The target is a Streptomyces protein of the AbiEii/AbiGii nucleotidyl transferase toxin family, or possibly one domain of it. The site is a mostly helical surface with adjoining loops, and the binder is a 119-residue nanobody, numbered sequentially along its chain.

Target sequence: MNLGDLHRRLLSDVLAIGTAYPLATAYGPVLALDDVIGTKVRALADRGAVRDLIDVHAASRHHTTADLETLGRRHARDEFCLEDLQARLAGAEWYEDEEFTAYGLTDADTVTLRAWARDWWDDLPRRLHEHPTDD

Starting binder: QVQLVESGGGLVQAGGSLRLSCAASGSDFEAVIAGWYRQAPGKQRELVATIFRRGDTNYADSVKGRFTISRDNAKNTVYLQMNSLKPEDTAVYYCRHFFAYSDIFVGYWGQGTQVTVSS

Predicted starting complex, target first:
């Protein structure tokens, strides 16, 4: 998925939700891609629904996990908790295949998404707030 | 090995309440996610309620405001308080505990408990 397609997909979803997420710079159909991505990363951490996993996974093709964490923190109104984000990433294994196929994912797409979520889950505390690593 | 023990199902009149329990034994680890699924005859199994290790919860729209999930991390036990029950809530309810080990997530299912809501 190219960046323009990603922007349109995420923007449409954010506008359709009518969310309380802060999009102070939003005006009509134009939002900066990073602002939209940050809003979706915050939704993943706060809610962790199947579509939040799908949307942030799509964004991860264009951003590192560190970038995604930074964008989520920038768009958090109160607190952006990495422990909550980590727990939500386990949702990729928790939700059943049918939840993902309802959004049009193939079996291969779901395997890839689950691998991505597990890699992030494993890496998250080591990078930011984990005790000494094997370094 | 982890063993899940469910209790609390049964027959109840519409508008009534039931409380389901699911205790996990055989693990020194707290479940990172736990919750309840249900399956009515002829339908796909659906996720009803989820609770994360830190206490945050999610619910299916069909049960919001009527069902409350809670957990006791020290006992690895998950509860589902079901109020204002409707005939549509009739299903086999399955608990699930999801554990994170160093390399994998491992999910365990209960045997299921029947909840029947008469009109």
């Amino acid at each position: 998925m190219n960046l323009g397609d990603l922007h349109r997909r995420l923007l449409s979803d954010v506008l359709a939700i009518g969310t309380a997420y802060p999009l102070a710079t939003a005006y009509g159909p134009v939002l900066a891609l990073d602002d939209v991505i940050g809003t979706k990363v915050r939704a993943l951490a706060d809610r962790g629904a199947v579509r939040d996993l799908i949307d942030v996974h799509a964004a991860s093709r264009h951003h590192t996990t560190a970038d995604l964490e930074t964008l989520g923190r920038r768009h958090a109104r109160d607190e952006f908790c990495l422990e909550d984000l980590q727990a939500r990433l386990a949702g990729a294994e928790w939700y059943e295949d049918e939840e993902f196929t309802a959004y049009g994912l193939t079996d291969a797409d779901t395997v890839t998404l689950r691998a991505w979520a597990r890699d992030w889950w494993d890496d998250l505390p080591r990078r930011l707030h984990e005790h000494p690593t094997d370094d | 090995q982890v063993q899940l023990v469910e209790s609390g199902g049964g027959l109840v009149q519409a508008g009534g309440s039931l409380r389901l329990s699911c205790a996990a034994s055989g693990s020194d680890f707290e479940a990172v996610i736990a919750g309840w699924y249900r399956q009515a005859p002829g339908k796909q199994r659906e996720l009803v309620a989820t609770i994360f290790r830190r206490g945050d919860t999610n619910y299916a729209d069909s049960v919001k405001g009527r069902f409350t999930i809670s957990r006791d991390n020290a006992k690895n036990t998950v509860y589902l308080q079901m109020n204002s029950l409707k005939p549509e809530d009739t299903a086999v309810y399955y608990c699930r505990h999801f554990f994170a080990y160093s390399d994998i997530f491992v999910g365990y299912w209960g045997q299921g408990t029947q909840v029947t809501v008469s009109s």

The site mixes the target's aromatic Trp94 and Trp121 and small Ala87 and Ala90 with charged residues, including Asp84, Arg88, Glu93, Glu96 and Arg118. All structures and outcomes here come from computational prediction, and none is measured. Each round edits the working design, the best so far.

## Round 1: position 100

Changing alanine 100 to arginine in CDR3 is predicted to weaken binding. The alanine rests against the target's Trp121, whereas the arginine lies against Trp94, with the whole binder docked differently. A long, charged side chain may not fit where the methyl group sat.

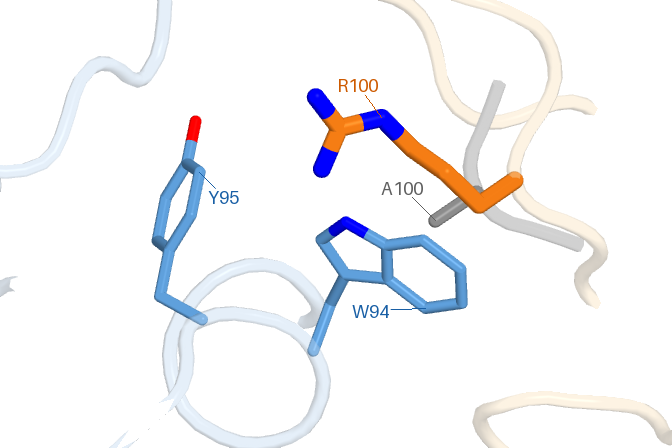
Alanine 100 to arginine near target Trp94 and Tyr95, with the old binder laid onto the new pose (old side chain gray, new orange, target blue). Dashes in these pictures mark polar contacts in a single prediction; the text goes by what most predictions agree on, which may be fewer bonds.

## Round 2: positions 52 and 105

Following phenylalanine 52 to tryptophan in CDR2 and phenylalanine 105 to methionine in CDR3, predicted binding is reduced. Phe52 had touched the target's Ala87 and Arg88, while Phe105 covered Ala90, Glu93, Arg118 and Trp121. The variant has no reliable pose, and neither edit can be blamed individually.

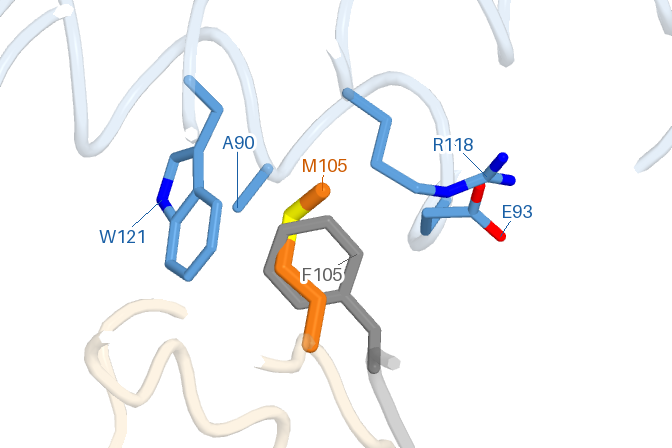
Phenylalanine 105 to methionine, with target Ala90, Glu93, Arg118 and Trp121.

## Round 3: position 96

The computed effect of arginine 96 to leucine in CDR3 is negative. The arginine lies against the target's Trp94 and hydrogen-bonds to its backbone. Leucine's side chain cannot make that bond and, in a different pose, meets Trp121 instead. The arginine probably helps hold the binder in register.

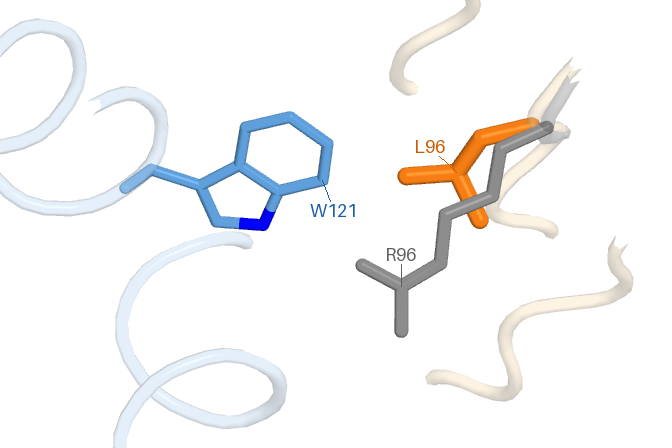
Arginine 96 to leucine near target Trp121, with the old binder laid onto the new pose.

## Round 4: position 103

The aspartate 103 to proline variant, in CDR3, is expected to gain affinity, and it becomes the working design. Asp103 made a backbone hydrogen bond to the target's Arg118, while the proline has no consistent contact.

The pose shifts. Binder Val32 reaches target Ala87, Gln44 hydrogen-bonds to target Glu98, and Arg53 forms a salt bridge with target Asp84, although contacts with the target's Ala90, Tyr95 and Trp121 are lost. Proline restricts the backbone, so the benefit may come from loop shape.

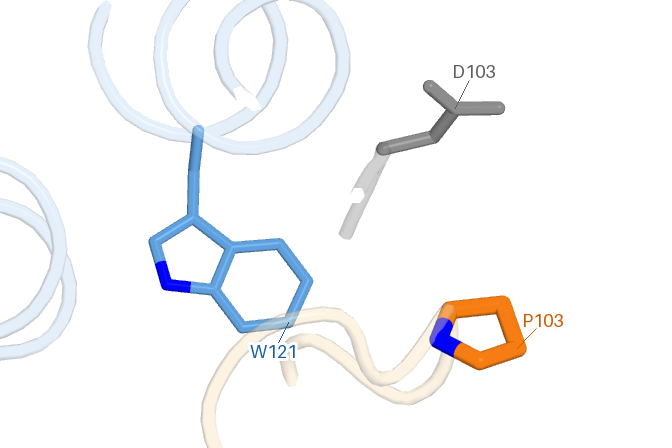
Aspartate 103 to proline near target Trp121, with the old binder laid onto the new pose.

## Round 5: position 50

Threonine 50 to isoleucine in CDR2 gives a weaker predicted binder than the working design. Both residues touch the target's Trp94, but only threonine hydrogen-bonds to it. Binder Phe52 gains target Ala87, while contacts with the target's Asp84, Glu96 and Glu98 drop away. The bulkier, nonpolar isoleucine may disturb how the binder sits.

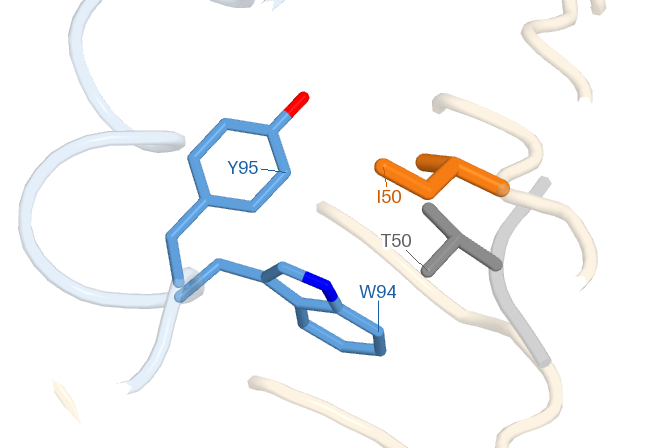
Threonine 50 to isoleucine, with target Trp94 and Tyr95.

## Round 6: positions 54 and 98

Arginine 54 to histidine in CDR2, with phenylalanine 98 to arginine in CDR3, appears to leave predicted affinity far lower. Arg54 had formed salt bridges with the target's Asp46 and Asp84, despite lying near the like-charged Arg88. Phe98 had covered target Ala90, Glu93 and Trp94. No dependable pose emerges, and this round cannot separate the two edits.

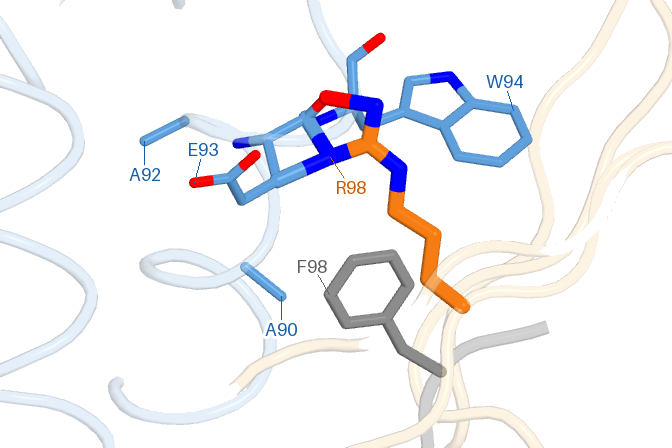
Phenylalanine 98 to arginine, with target Ala90, Ala92, Glu93 and Trp94.

## Round 7: position 35

Changing glycine 35 to aspartate in CDR1 is predicted to make a much weaker binder. The glycine only grazes the target's Trp94, and the variant cannot be placed with confidence. Glycine's lack of a side chain may leave room for the indole ring, which aspartate would crowd.

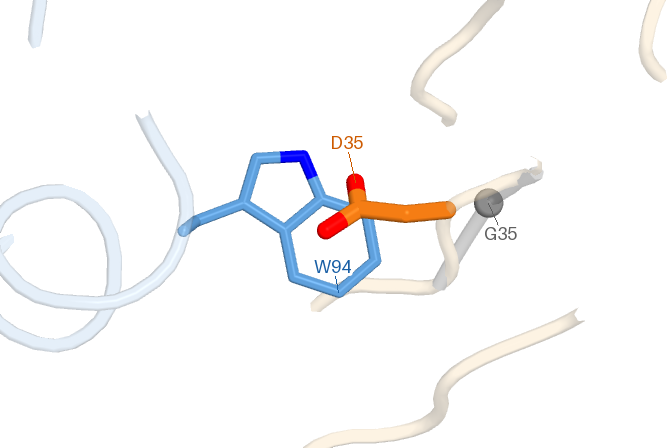
Glycine 35 to aspartate near target Trp94, with the variant laid onto the earlier pose.

## Round 8: positions 54 and 56

After arginine 54 to serine and aspartate 56 to glycine, both in CDR2, modelled binding is greatly reduced. The pair removes Arg54's salt bridges to the target's Asp46 and Asp84, along with Asp56's to Arg88. No trustworthy pose remains. Stripping the loop of these charge pairs is a plausible cause, though each edit's share is unknown.

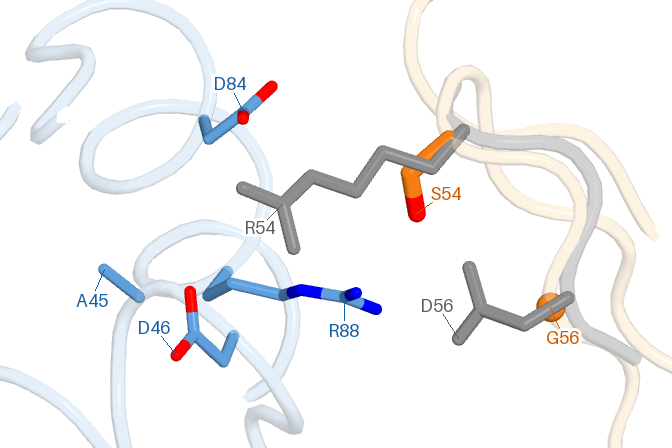
Arginine 54 to serine and aspartate 56 to glycine near target Ala45, Asp46, Asp84 and Arg88, with the variant laid onto the earlier pose.

## Round 9: position 34

The predicted effect of alanine 34 to valine in CDR1 is strongly negative. Either residue only brushes the target's Trp94. Elsewhere, binder Arg96 loses its salt bridge and backbone hydrogen bond to target Glu93, and Gln44 its bond to target Glu98, while contacts with target Ala90 and Trp121 return. The damage seems indirect, perhaps because extra bulk displaces neighbouring binder residues.

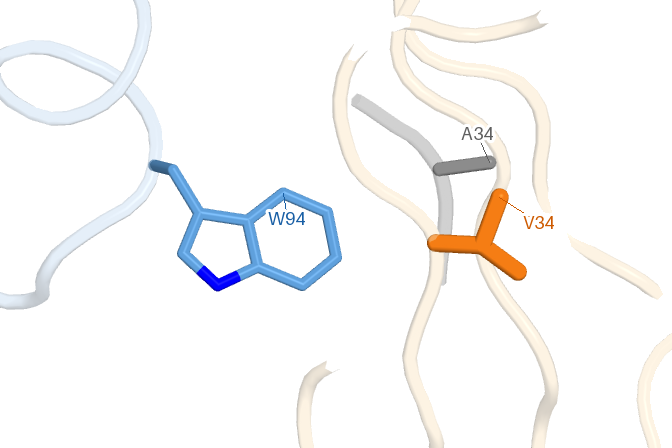
Alanine 34 to valine, with target Trp94.

## Round 10: positions 54 and 105

The variant with arginine 54 to glutamine and phenylalanine 105 to methionine is expected to gain affinity, and both edits are carried forward. The neutral Gln54 gives up the salt bridges but lies against the target's Arg88 without charge repulsion. The flexible Met105 keeps target Ala90, Glu93, Arg118 and Trp121, losing Ala117.

Binder Ala100 and Ser102 now settle against Trp121, while Val32, Gln44 and Leu47 lose contacts. Neither edit can take sole credit, but Arg54's salt bridges are evidently dispensable here.

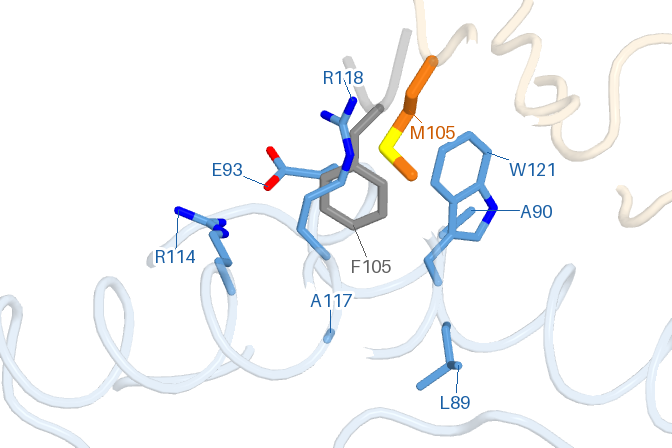
Phenylalanine 105 to methionine, with target Leu89, Ala90, Glu93, Arg114, Ala117, Arg118 and Trp121.

## Round 11: positions 35 and 100

Glycine 35 to proline with alanine 100 to asparagine gives a far weaker predicted binder than the working design. The original small residues sat beside the target's Trp94 and Trp121, respectively, and the variant has no credible pose. Either enlargement could crowd a ring, and proline could also distort the binder's strand.

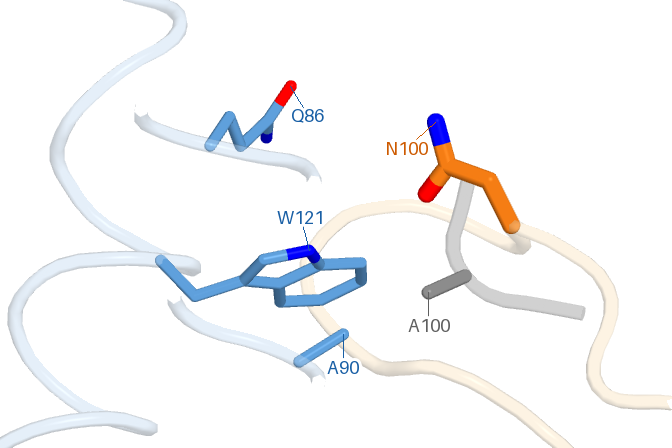
Alanine 100 to asparagine near target Gln86, Ala90 and Trp121, with the variant laid onto the earlier pose.

## Round 12: position 98

It would seem that phenylalanine 98 to arginine, on its own, leaves predicted affinity far lower. The arginine keeps the target's Ala90 and forms a salt bridge with Glu93, but loses Trp94. Binder Ala100 and Ser102 also leave Trp121, and Met105 leaves Ala90, although Ile33, Leu47 and Thr50 gain contacts. A charge pair is apparently a poor trade for aromatic packing here, which may also help explain round 6.

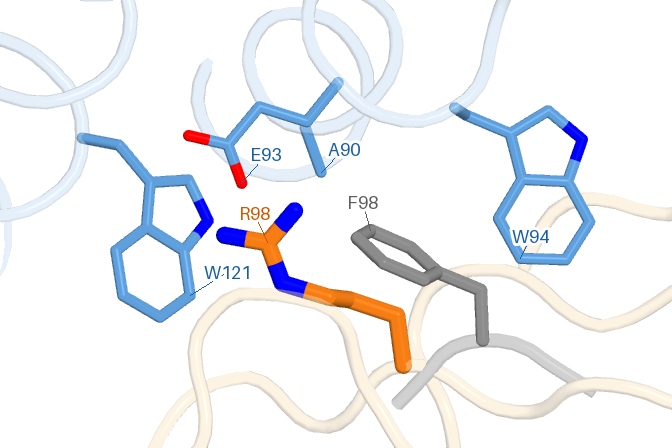
Phenylalanine 98 to arginine, with target Ala90, Glu93, Trp94 and Trp121.

## Round 13: position 35

Swapping glycine 35 to threonine is predicted to weaken binding greatly. The faint contact with the target's Trp94 gives way to an uncertain pose. Since neutral threonine fares like aspartate, lack of space is a likelier explanation than charge.

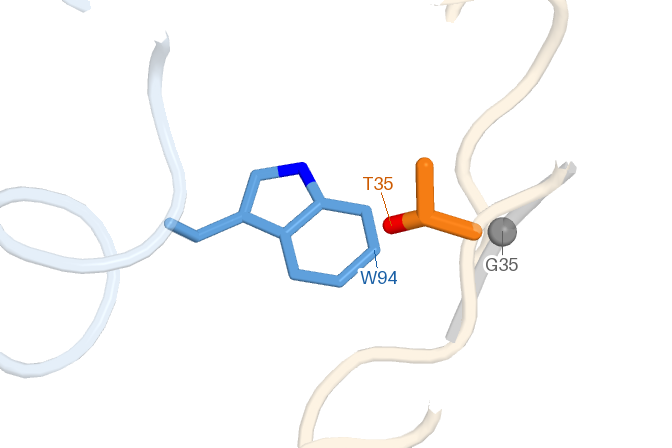
Glycine 35 to threonine near target Trp94, with the variant laid onto the earlier pose.

## Round 14: position 52

Following phenylalanine 52 to tryptophan, computed binding is enhanced, and the edit joins the working design. The phenylalanine had been only skimming the target's Arg88 and Tyr95. The larger indole lies against Arg88, a favorable partner for aromatic rings, and binder Val32 regains target Ala87.

Trp52 and Met105 together lowered predicted binding in round 2. The binder now also has Pro103 and Gln54, so their value seems to depend on that context.

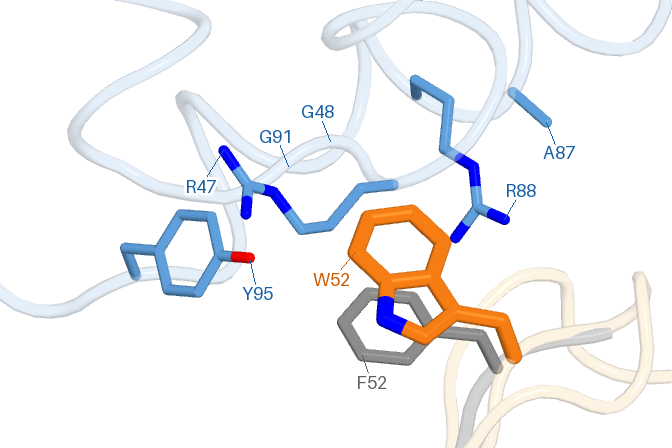
Phenylalanine 52 to tryptophan, with target Arg47, Gly48, Ala87, Arg88, Gly91 and Tyr95.

## Round 15: positions 34 and 53

The modelled effect of alanine 34 to phenylalanine, with arginine 53 to lysine in CDR2, is negative. Position 34 still only grazes the target's Trp94, and the lysine loses the arginine's faint contacts with target Glu83 and Ala87. These small changes do not explain the result, though unwelcome bulk at 34 would agree with round 9.

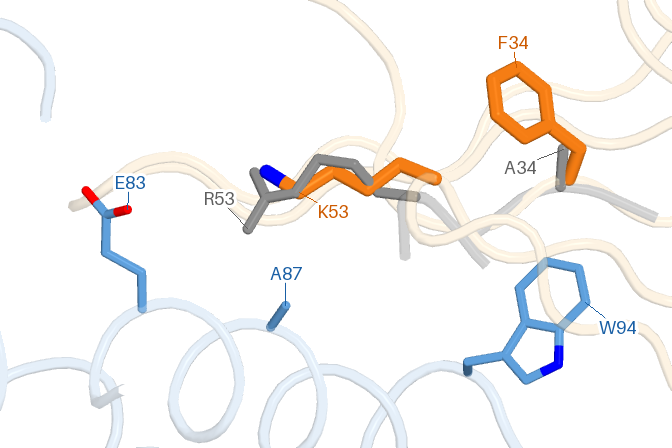
Arginine 53 to lysine and alanine 34 to phenylalanine, with target Glu83, Ala87 and Trp94.

## Round 16: position 50

Threonine 50 to isoleucine, made in the current working design, is expected to lose much affinity. Isoleucine keeps the target's Trp94 and adds Tyr95, so the contacts alone do not account for the drop. Thr50 has no hydrogen bond to lose this time, which suggests that size or polarity, more than that bond, links this result to round 5.

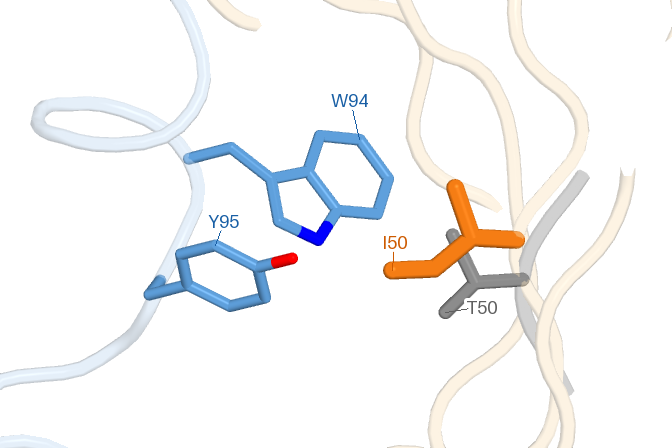
Threonine 50 to isoleucine, with target Trp94 and Tyr95.

## What the target wants

The best design is that of round 14, which carries Trp52, Gln54, Pro103 and Met105. It is predicted to bind far better than the starting binder, with a confidently modelled interface.

Final binder: QVQLVESGGGLVQAGGSLRLSCAASGSDFEAVIAGWYRQAPGKQRELVATIWRQGDTNYADSVKGRFTISRDNAKNTVYLQMNSLKPEDTAVYYCRHFFAYSPIMVGYWGQGTQVTVSS

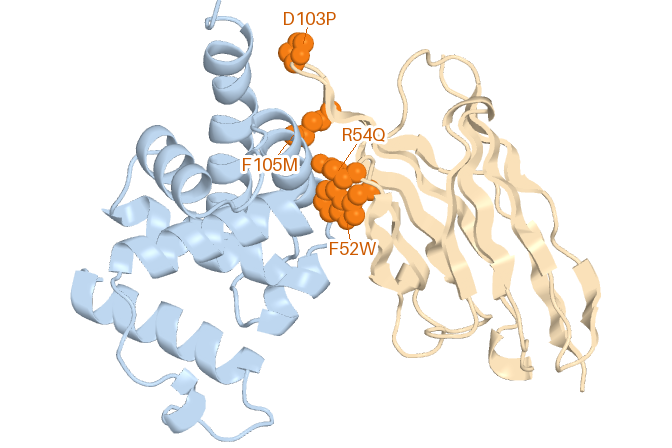
The final complex, with the target pale blue, the binder pale orange and side chains that differ from the start as orange spheres.

The predictions favor a close fit around the target's Trp94, supplied by binder Ile33, Tyr37, Thr50, Arg96 and Phe98. They prefer a small polar residue at 50, an aromatic ring at 98, and arginine at 96 to reach the target's backbone. Nearby, binder Arg45 pairs with target Glu96.

At the target's Arg88, the favored CDR2 offers a broad ring at 52, an acid at 56 and a neutral glutamine at 54, which in the final model also hydrogen-bonds to target Asp84. Against the target's Trp121, the favored CDR3 presents small Ala100 and Ser102 and nonpolar Met105. Pro103 probably shapes this loop, and in the final model its backbone hydrogen-bonds to target Arg118.

The predictions argue against any side chain at binder position 35, added bulk at 34 or 100, isoleucine at 50, and trading the ring at 98 for a charge.